# Substitutions in an antibody Fv against an HTH luxR-type domain

The target was an HTH luxR-type domain-containing protein from the Terrabacteria group.

Target sequence: MISLLNGGVMTRQAAARERIAALTAREREVLALVGTGLSNAEIGERLFLVEGTVKVYVSTMLSRLGLKNRVQAAVLAYQAGLVEE

Starting Fv, with heavy and light chains each numbered sequentially: VH: EVQLQESGPSLVKPSQTLSLTCSVTGDSVSRRFWSWIRKFPGNKLEYMGYIAPGGLTDYHPSLKSRISITRDTSKNQYYLQLNSVTTEDTATYYCARYSLDYWGQGTSVTVSS VL: DIVLTQSPATLSVTPGDSVSLSCRASQSVSNYLHWYQQKSHESPRLLIKYISQLASGIPSRFSGSGSGTDFTLSINSVETEDFGMYFCQQDRQALATFGGGTKLEIK

Co-folded model of the target and the binder:
Amino acid sequence: MISLLNGGVMTRQAAARERIAALTAREREVLALVGTGLSNAEIGERLFLVEGTVKVYVSTMLSRLGLKNRVQAAVLAYQAGLVEE
Amino acid sequence: EVQLQESGPSLVKPSQTLSLTCSVTGDSVSRRFWSWIRKFPGNKLEYMGYIAPGGLTDYHPSLKSRISITRDTSKNQYYLQLNSVTTEDTATYYCARYSLDYWGQGTSVTVSS
Amino acid sequence: DIVLTQSPATLSVTPGDSVSLSCRASQSVSNYLHWYQQKSHESPRLLIKYISQLASGIPSRFSGSGSGTDFTLSINSVETEDFGMYFCQQDRQALATFGGGTKLEIK
């Protein structure tokens, strides 16, 4: 991973943005909502998706990004600027 | 019910900055992704960019040097600024929710001397 | 960028005809392909999401099919209110792209 330190290396936000670059538009929305702490049911209500579909989006996204859990996803969402604290 | 409405000038001179406002009701600007799209004469649609809840913006590569999308969450509005316009920027401009399920009415902007 | 190519550019029909509009993607968009209708002086209106799901309030004479790179919007028995522009749109990427459109006009 690229360091966020000085001297031409990427910032933490720039590195996070690069990491999520391959996500679909819908996966970015789901990642942002995970970052706000919403449940899969709440994400489904927000995006007009059934909860089971959201569960698949979350699990697929975690796998593609190499993330172990929703906490790691929330950190990535925050670092990328997808969500406010 | 979600509603979006664009506002701003209909005529802008070349080299000036185009500034548009999208006012949103029935939904929260701070909690969703929001987009700007334009339609050129000849019916070509171009997705210009979006702003995410955390402030992340992504822009069409051809516009990156002169576009800015910002927001004012206290007013439930988000904005388009396009610098250094030319006649090629003449288009109808739309604001829309990121999933493109709700669109504003559109505002026609002509860039002319 | 994923390029969406729509054909034909113009389709002239009589009300009551059934028609199909084509959209081809330069690379797979999976199921992230949507269809919009735009009538004169109106904003685009979502017709079909995710290839084949009818949007709320859209008549059942509209249907969508396809997969991967080849997609079709079908209108069974065109009505006079259906004339206008039709666009496909993909959001497999963070920045959406649109097809060039098909104009459906009265013969």

Every structure and binding outcome described here was predicted by computation, not measured.

## Mutant 1: heavy Y98V

According to the prediction, heavy Y98V bound the target less well than the starting design, which remained the incumbent. Heavy Tyr98, in CDR-H3, had rested against the target's helical residues Ala25 and Glu29. Valine kept only the Glu29 contact, and a new contact between heavy Pro53 and target Val83 did not compensate. Valine was probably too short to cover the same surface as a ring.

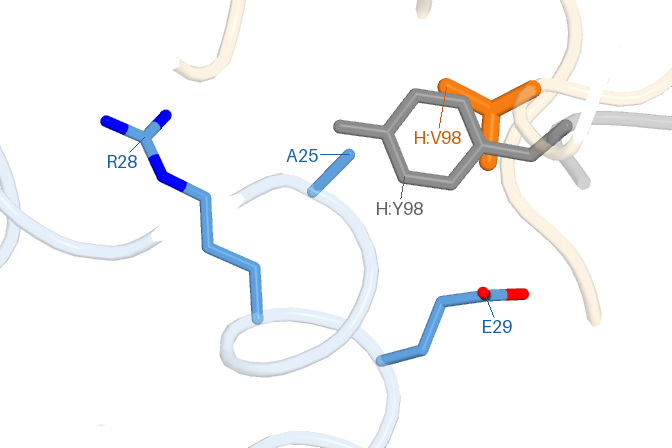
Heavy Y98V beside target Ala25, Arg28 and Glu29, with the old side chain gray, the new one orange and target residues blue. The close-ups each come from a single predicted structure, whose polar contacts are dashed; a bond that most other predictions lack is treated as absent in the text.

## Mutant 2: heavy S99Y

For heavy S99Y, predicted affinity fell sharply relative to the incumbent. Heavy Ser99, also in CDR-H3, had made no lasting contact with the target, yet with tyrosine the complex could not be modelled reliably. The position may have lacked room for a large ring.

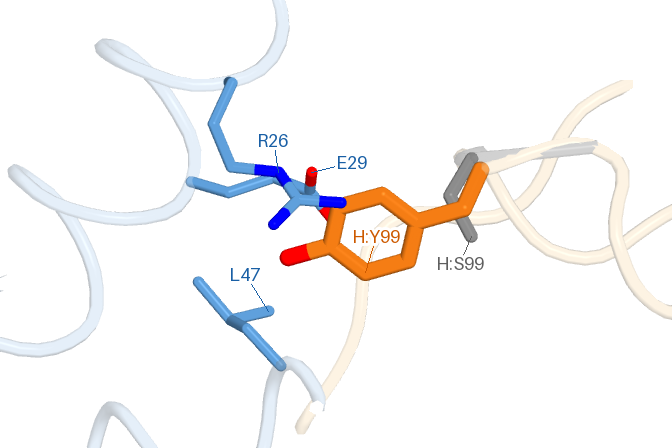
Heavy S99Y laid onto the incumbent's pose, near target Arg26, Glu29 and Leu47.

## Mutant 3: heavy R32E

Under heavy R32E, the predicted interaction was essentially unaffected, so the incumbent stayed. Heavy Arg32, in CDR-H1, had sat near the similarly charged target Arg46, and glutamate turned that pairing into a salt bridge. Such bridges often yield little when water competes for both charges, which may have been the case here.

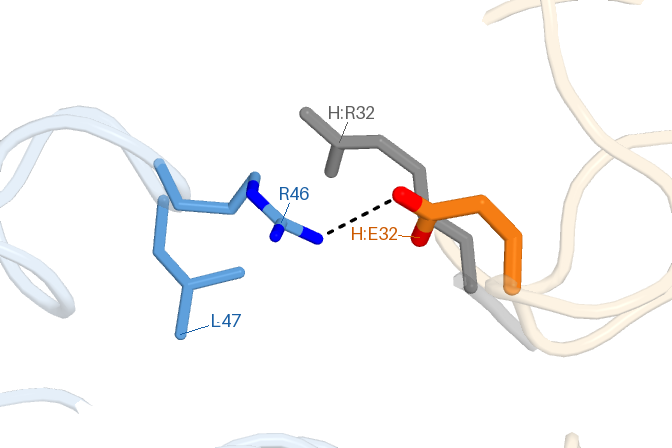
Heavy R32E with target Arg46 and Leu47.

## Mutant 4: heavy P53K

Predicted affinity for heavy P53K went down. Heavy Pro53, in CDR-H2, had lain against Leu82 in the target's C-terminal loop. Lysine instead touched target Thr36 and Val83, made a backbone hydrogen bond with Leu82 and formed a salt bridge with Glu84. These gains did not explain the decline, but proline's rigidity may have helped shape the binder's loop.

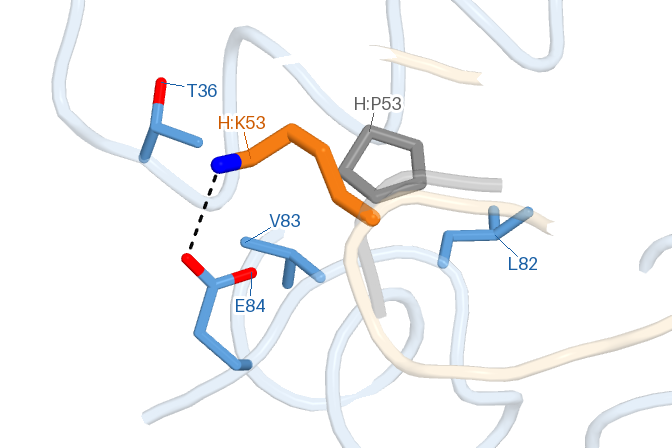
Heavy P53K with target Thr36, Leu82, Val83 and Glu84.

## Mutant 5: heavy P53R/G54D

Following heavy P53R/G54D, the Fv was predicted to bind much more weakly. In the incumbent, heavy Pro53 touched target Leu82, while heavy Gly54 formed backbone hydrogen bonds with target Gly81 and Leu82. The mutant had no dependable bound structure. Replacing both proline and glycine could have distorted the CDR-H2 turn, though their separate effects could not be told apart.

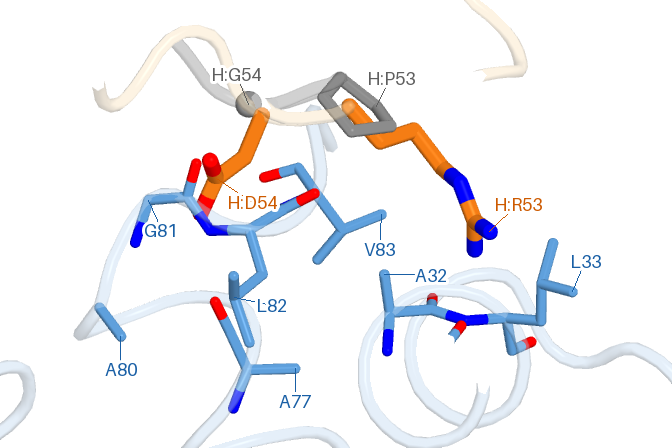
Heavy P53R/G54D laid onto the incumbent's pose, with target residues including Ala80, Gly81, Leu82 and Val83.

## Mutant 6: heavy L56W

According to the prediction, heavy L56W bound far worse than the incumbent. Heavy Leu56, in CDR-H2, had nestled against target Arg17, Gly81 and Leu82, with a backbone hydrogen bond to Gly81. Tryptophan left the binding mode uncertain, perhaps because its broad, rigid ring could not fit where the backbones met.

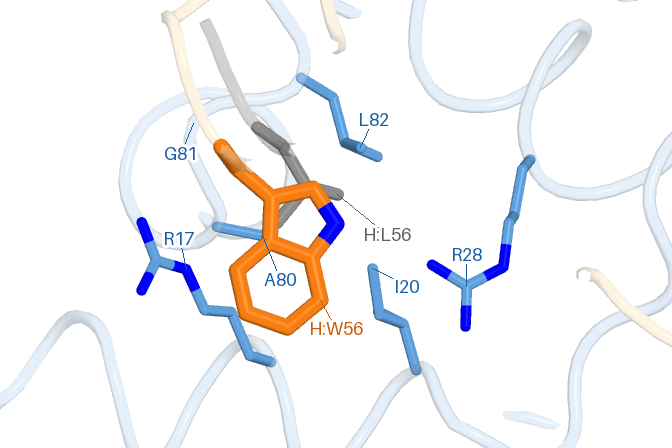
Heavy L56W with target Arg17, Ile20, Arg28, Ala80, Gly81 and Leu82.

## Mutant 7: heavy A52I

For heavy A52I, predicted affinity dropped well below the incumbent's. The methyl group of heavy Ala52, in CDR-H2, had met target Leu82. Isoleucine was also hydrophobic, but no convincing complex emerged, suggesting that it exceeded the available space.

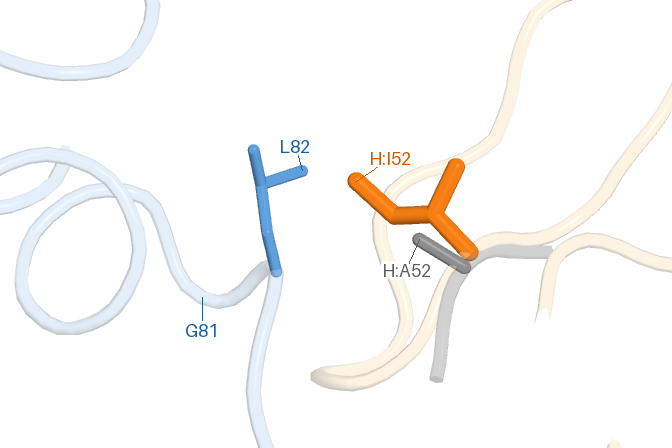
Heavy A52I with target Gly81 and Leu82.

## Mutant 8: heavy R31K/A52V

Under heavy R31K/A52V, the predicted interaction was about unchanged, and neither substitution was kept. Heavy Arg31, in CDR-H1, had been close to the positive charge of target Arg46, which lysine only grazed. Heavy Val52 retained the contact with target Leu82, but heavy Phe33, Pro53 and Leu56 all lost theirs. Valine, smaller than isoleucine, seemed to fit at its neighbours' expense, although the paired substitutions could have masked each other's effects.

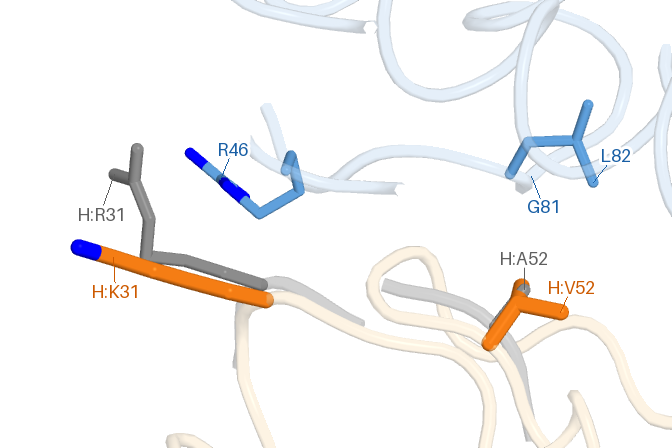
Heavy R31K/A52V with target Arg46, Gly81 and Leu82.

## Mutant 9: heavy Y98F

Predicted affinity for heavy Y98F went up, and this mutant became the incumbent. Phenylalanine covered target Ala25 and Glu29 just as tyrosine had, so the contacts alone did not explain the gain. It plausibly preserved the reach that valine lacked while shedding a hydroxyl that had no hydrogen-bond partner on the target.

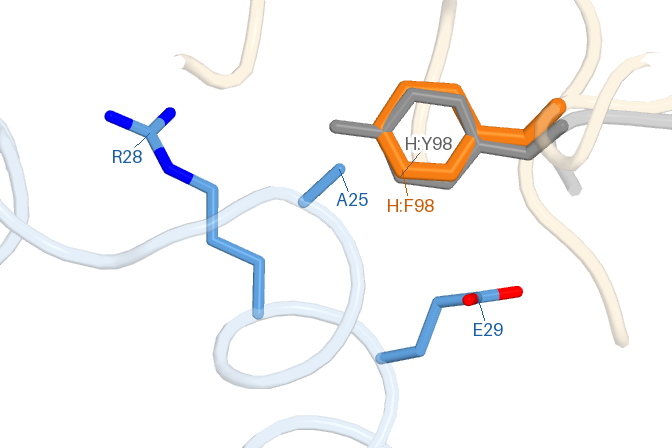
Heavy Y98F with target Ala25, Arg28 and Glu29.

## Mutant 10: heavy Y50F

Following heavy Y50F, the Fv was expected to bind much more weakly than the new incumbent. Heavy Tyr50, in CDR-H2, had formed a hydrogen bond with target Arg28, and with phenylalanine the Fv could not be placed with confidence. Unlike the hydroxyl at heavy position 98, this one had a partner on the target and apparently helped anchor the complex.

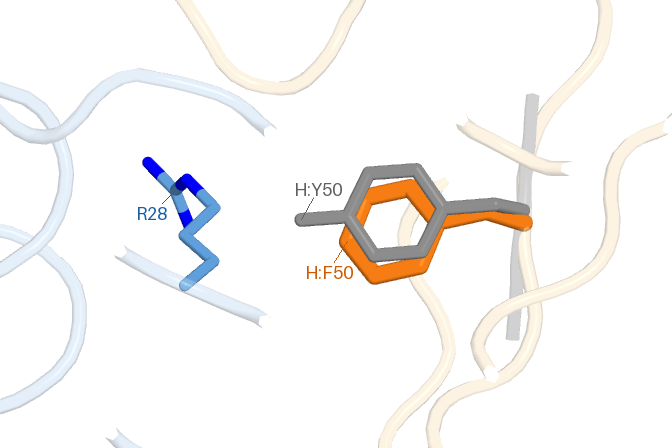
Heavy Y50F with target Arg28.

## Mutant 11: heavy R31H

According to the prediction, heavy R31H bound about as well as the incumbent, and it was not retained. Histidine removed the positive charge beside target Arg46 but made no persistent contact of its own. Together with the lysine result, this suggested that heavy position 31 contributed little.

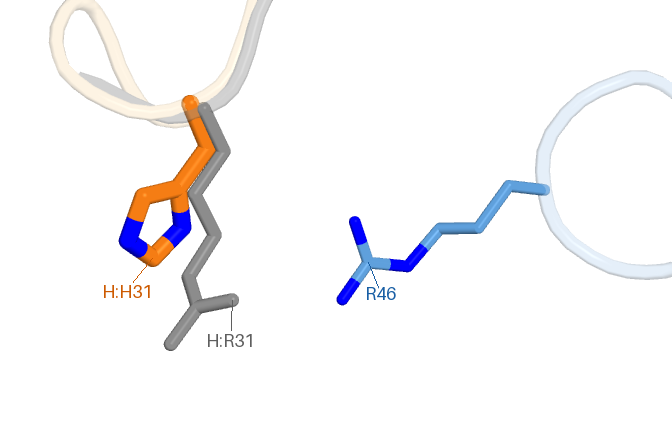
Heavy R31H with target Arg46.

## Mutant 12: heavy R32W

For heavy R32W, predicted affinity rose, making it the incumbent, with Y98F carried along. Heavy Arg32 had only brushed target Arg46, whereas tryptophan spread across target Glu29, Leu33, Arg46 and Leu47. Heavy Arg31 also ceased to crowd the charge of Arg46. The leucines and the aliphatic stems of the charged residues offered a nonpolar patch, and covering it probably achieved what glutamate's salt bridge had not.

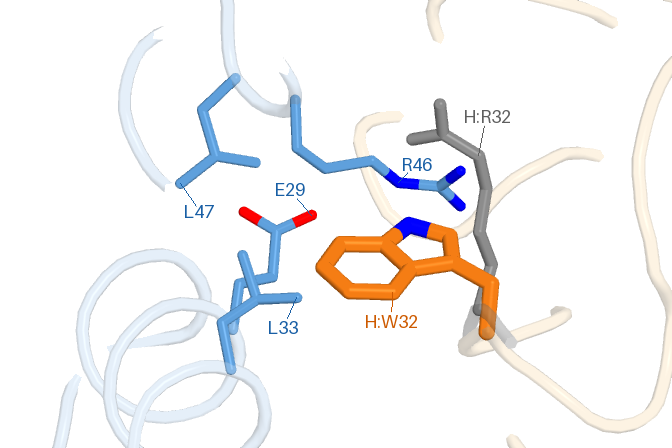
Heavy R32W with target Glu29, Leu33, Arg46 and Leu47.

## Mutant 13: heavy F33N

Under heavy F33N, the predicted interaction was strongly disfavoured. Heavy Phe33, in CDR-H1, had bridged target Glu29 and Ala32 on a helix and Leu82 on the loop. Asparagine gave no trustworthy arrangement of the complex, presumably being too small and polar to fill that space.

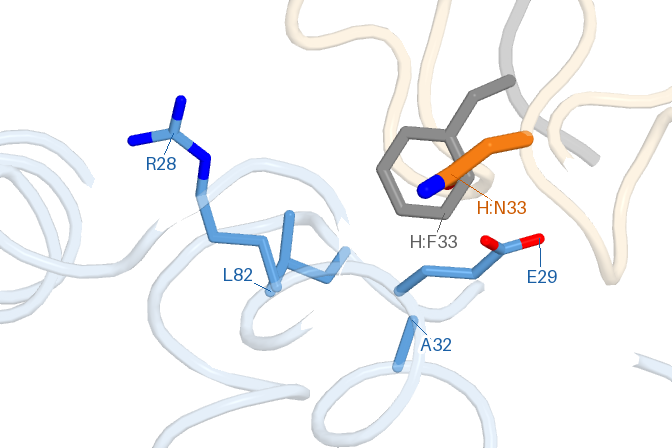
Heavy F33N with target Arg28, Glu29, Ala32 and Leu82.

## Mutant 14: heavy G54A

Predicted affinity for heavy G54A went down steeply. Alanine touched the target from Gly81 through Glu84 and kept glycine's backbone hydrogen bond to Gly81. However, the bond to target Leu82 disappeared, as did that between heavy Gly55 and target Gly81. Even a methyl group seemed to disturb this backbone pairing, consistent with the earlier mutant containing G54D.

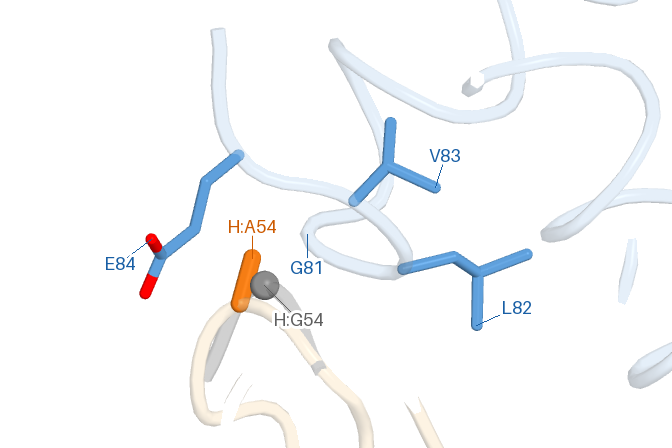
Heavy G54A with target Gly81, Leu82, Val83 and Glu84.

## Mutant 15: heavy D27P

Following heavy D27P, the Fv was predicted to bind more weakly. In the incumbent, heavy Asp27 of CDR-H1 formed a salt bridge with target Arg46, while proline made no stable contact. Heavy Arg31 again approached Arg46, and heavy Trp32 lost touch with target Glu29, Leu33 and Leu47. Proline may therefore have reshaped the loop that presented the tryptophan, besides removing a favourable charge.

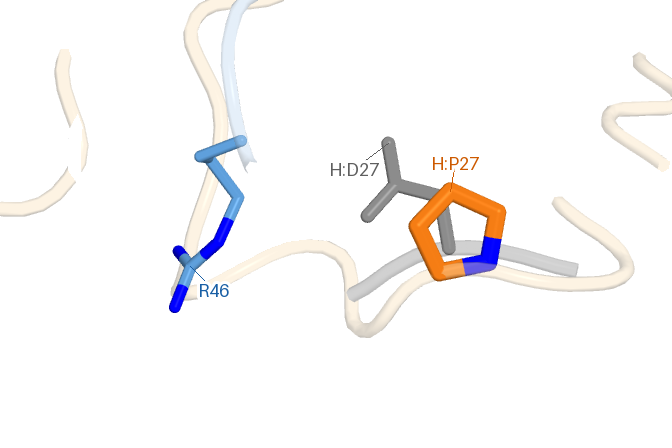
Heavy D27P with target Arg46.

## Mutant 16: light D91S/R92Q

According to the prediction, light D91S/R92Q bound better than the incumbent and replaced it, keeping both heavy-chain substitutions. In CDR-L3, light Ser91 preserved aspartate's backbone hydrogen bond to target Ala25 but no longer packed against that residue. Light Arg92 had leaned on target Thr24 near the positive charge of target Arg64, whereas glutamine merely skimmed target Leu23 and Thr24.

Elsewhere, heavy Ser30 gained a hydrogen bond to target Glu84. Heavy Arg71, in the framework, lost its salt bridge to Glu84, and heavy Gly54 lost its backbone bond to target Leu82. Relief of charge repulsion may have helped, but neither substitution was tested alone.

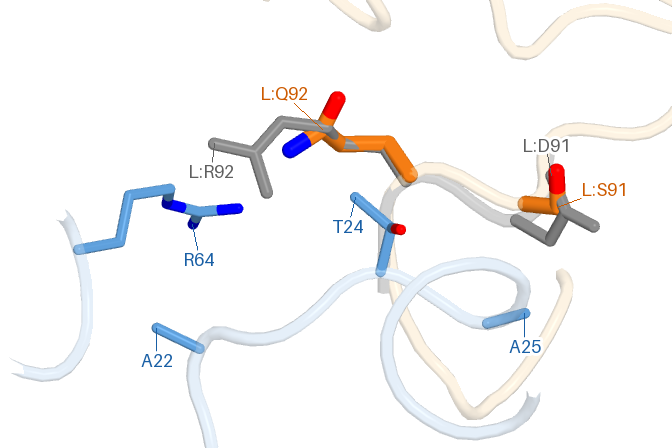
Light D91S/R92Q with target Ala22, Thr24, Ala25 and Arg64.

## Mutant 17: heavy F98K

For heavy F98K, predicted affinity fell far below the incumbent's. Heavy Phe98 had covered target Ala25 and Glu29. Although lysine might in principle pair with that glutamate, no reliable complex was obtained. As with valine, the result suggested that this surface suited a flat ring.

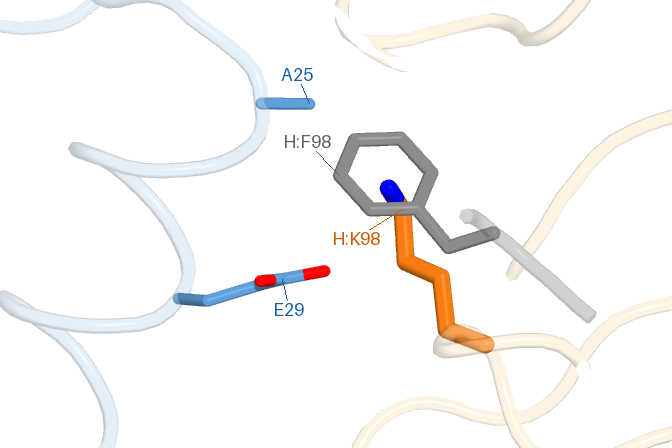
Heavy F98K with target Ala25 and Glu29.

## The resulting design

The best design was mutant 16, combining heavy R32W/Y98F with light D91S/R92Q. It was predicted to bind far better than the starting Fv, with a confidently modelled interface.

Final sequence: VH: EVQLQESGPSLVKPSQTLSLTCSVTGDSVSRWFWSWIRKFPGNKLEYMGYIAPGGLTDYHPSLKSRISITRDTSKNQYYLQLNSVTTEDTATYYCARFSLDYWGQGTSVTVSS VL: DIVLTQSPATLSVTPGDSVSLSCRASQSVSNYLHWYQQKSHESPRLLIKYISQLASGIPSRFSGSGSGTDFTLSINSVETEDFGMYFCQQSQQALATFGGGTKLEIK

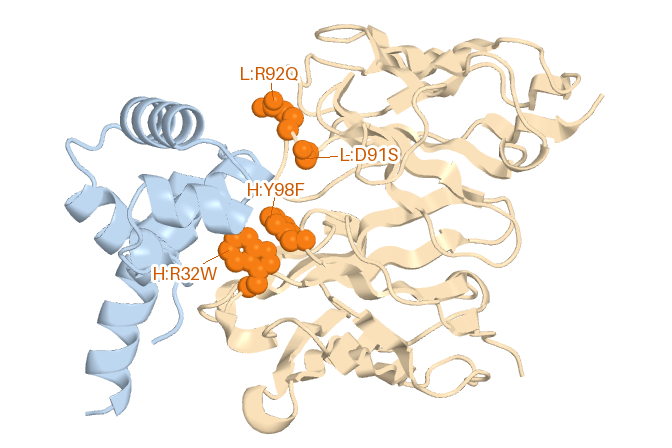
The final complex, with the target pale blue, the binder pale orange and side chains that differ from the start as orange spheres.

## What this target wants from a binder

The predictions favoured aromatic side chains over the target's helices: heavy Trp32 on the patch around Leu33 and Leu47, heavy Phe33 between Ala32 and Leu82, and heavy Phe98 on Ala25 and Glu29. Target Arg28 called for polar partners, supplied by the hydroxyl of heavy Tyr50 and a salt bridge from heavy Asp58, which was never varied.

Against target Gly81 and Leu82, the models preferred a compact CDR-H2 that allowed backbone pairing, with heavy Ala52, Pro53, Gly54 and Leu56 left in place. In the light chain, they favoured neutral, polar Ser91 and Gln92 as a pair. Light Tyr32, Tyr50 and Ala94 contacted target Thr24, Arg26 and Arg28 respectively, but went untested.

The predictions argued against large residues at heavy positions 52, 56 and 99, any side chain at 54, proline at 27, lysine at 53, and loss of the ring at 33 or 98. Adjusting charge alone at heavy positions 31 and 32 brought no predicted benefit, and extra contacts did not help when they came at the apparent cost of loop shape.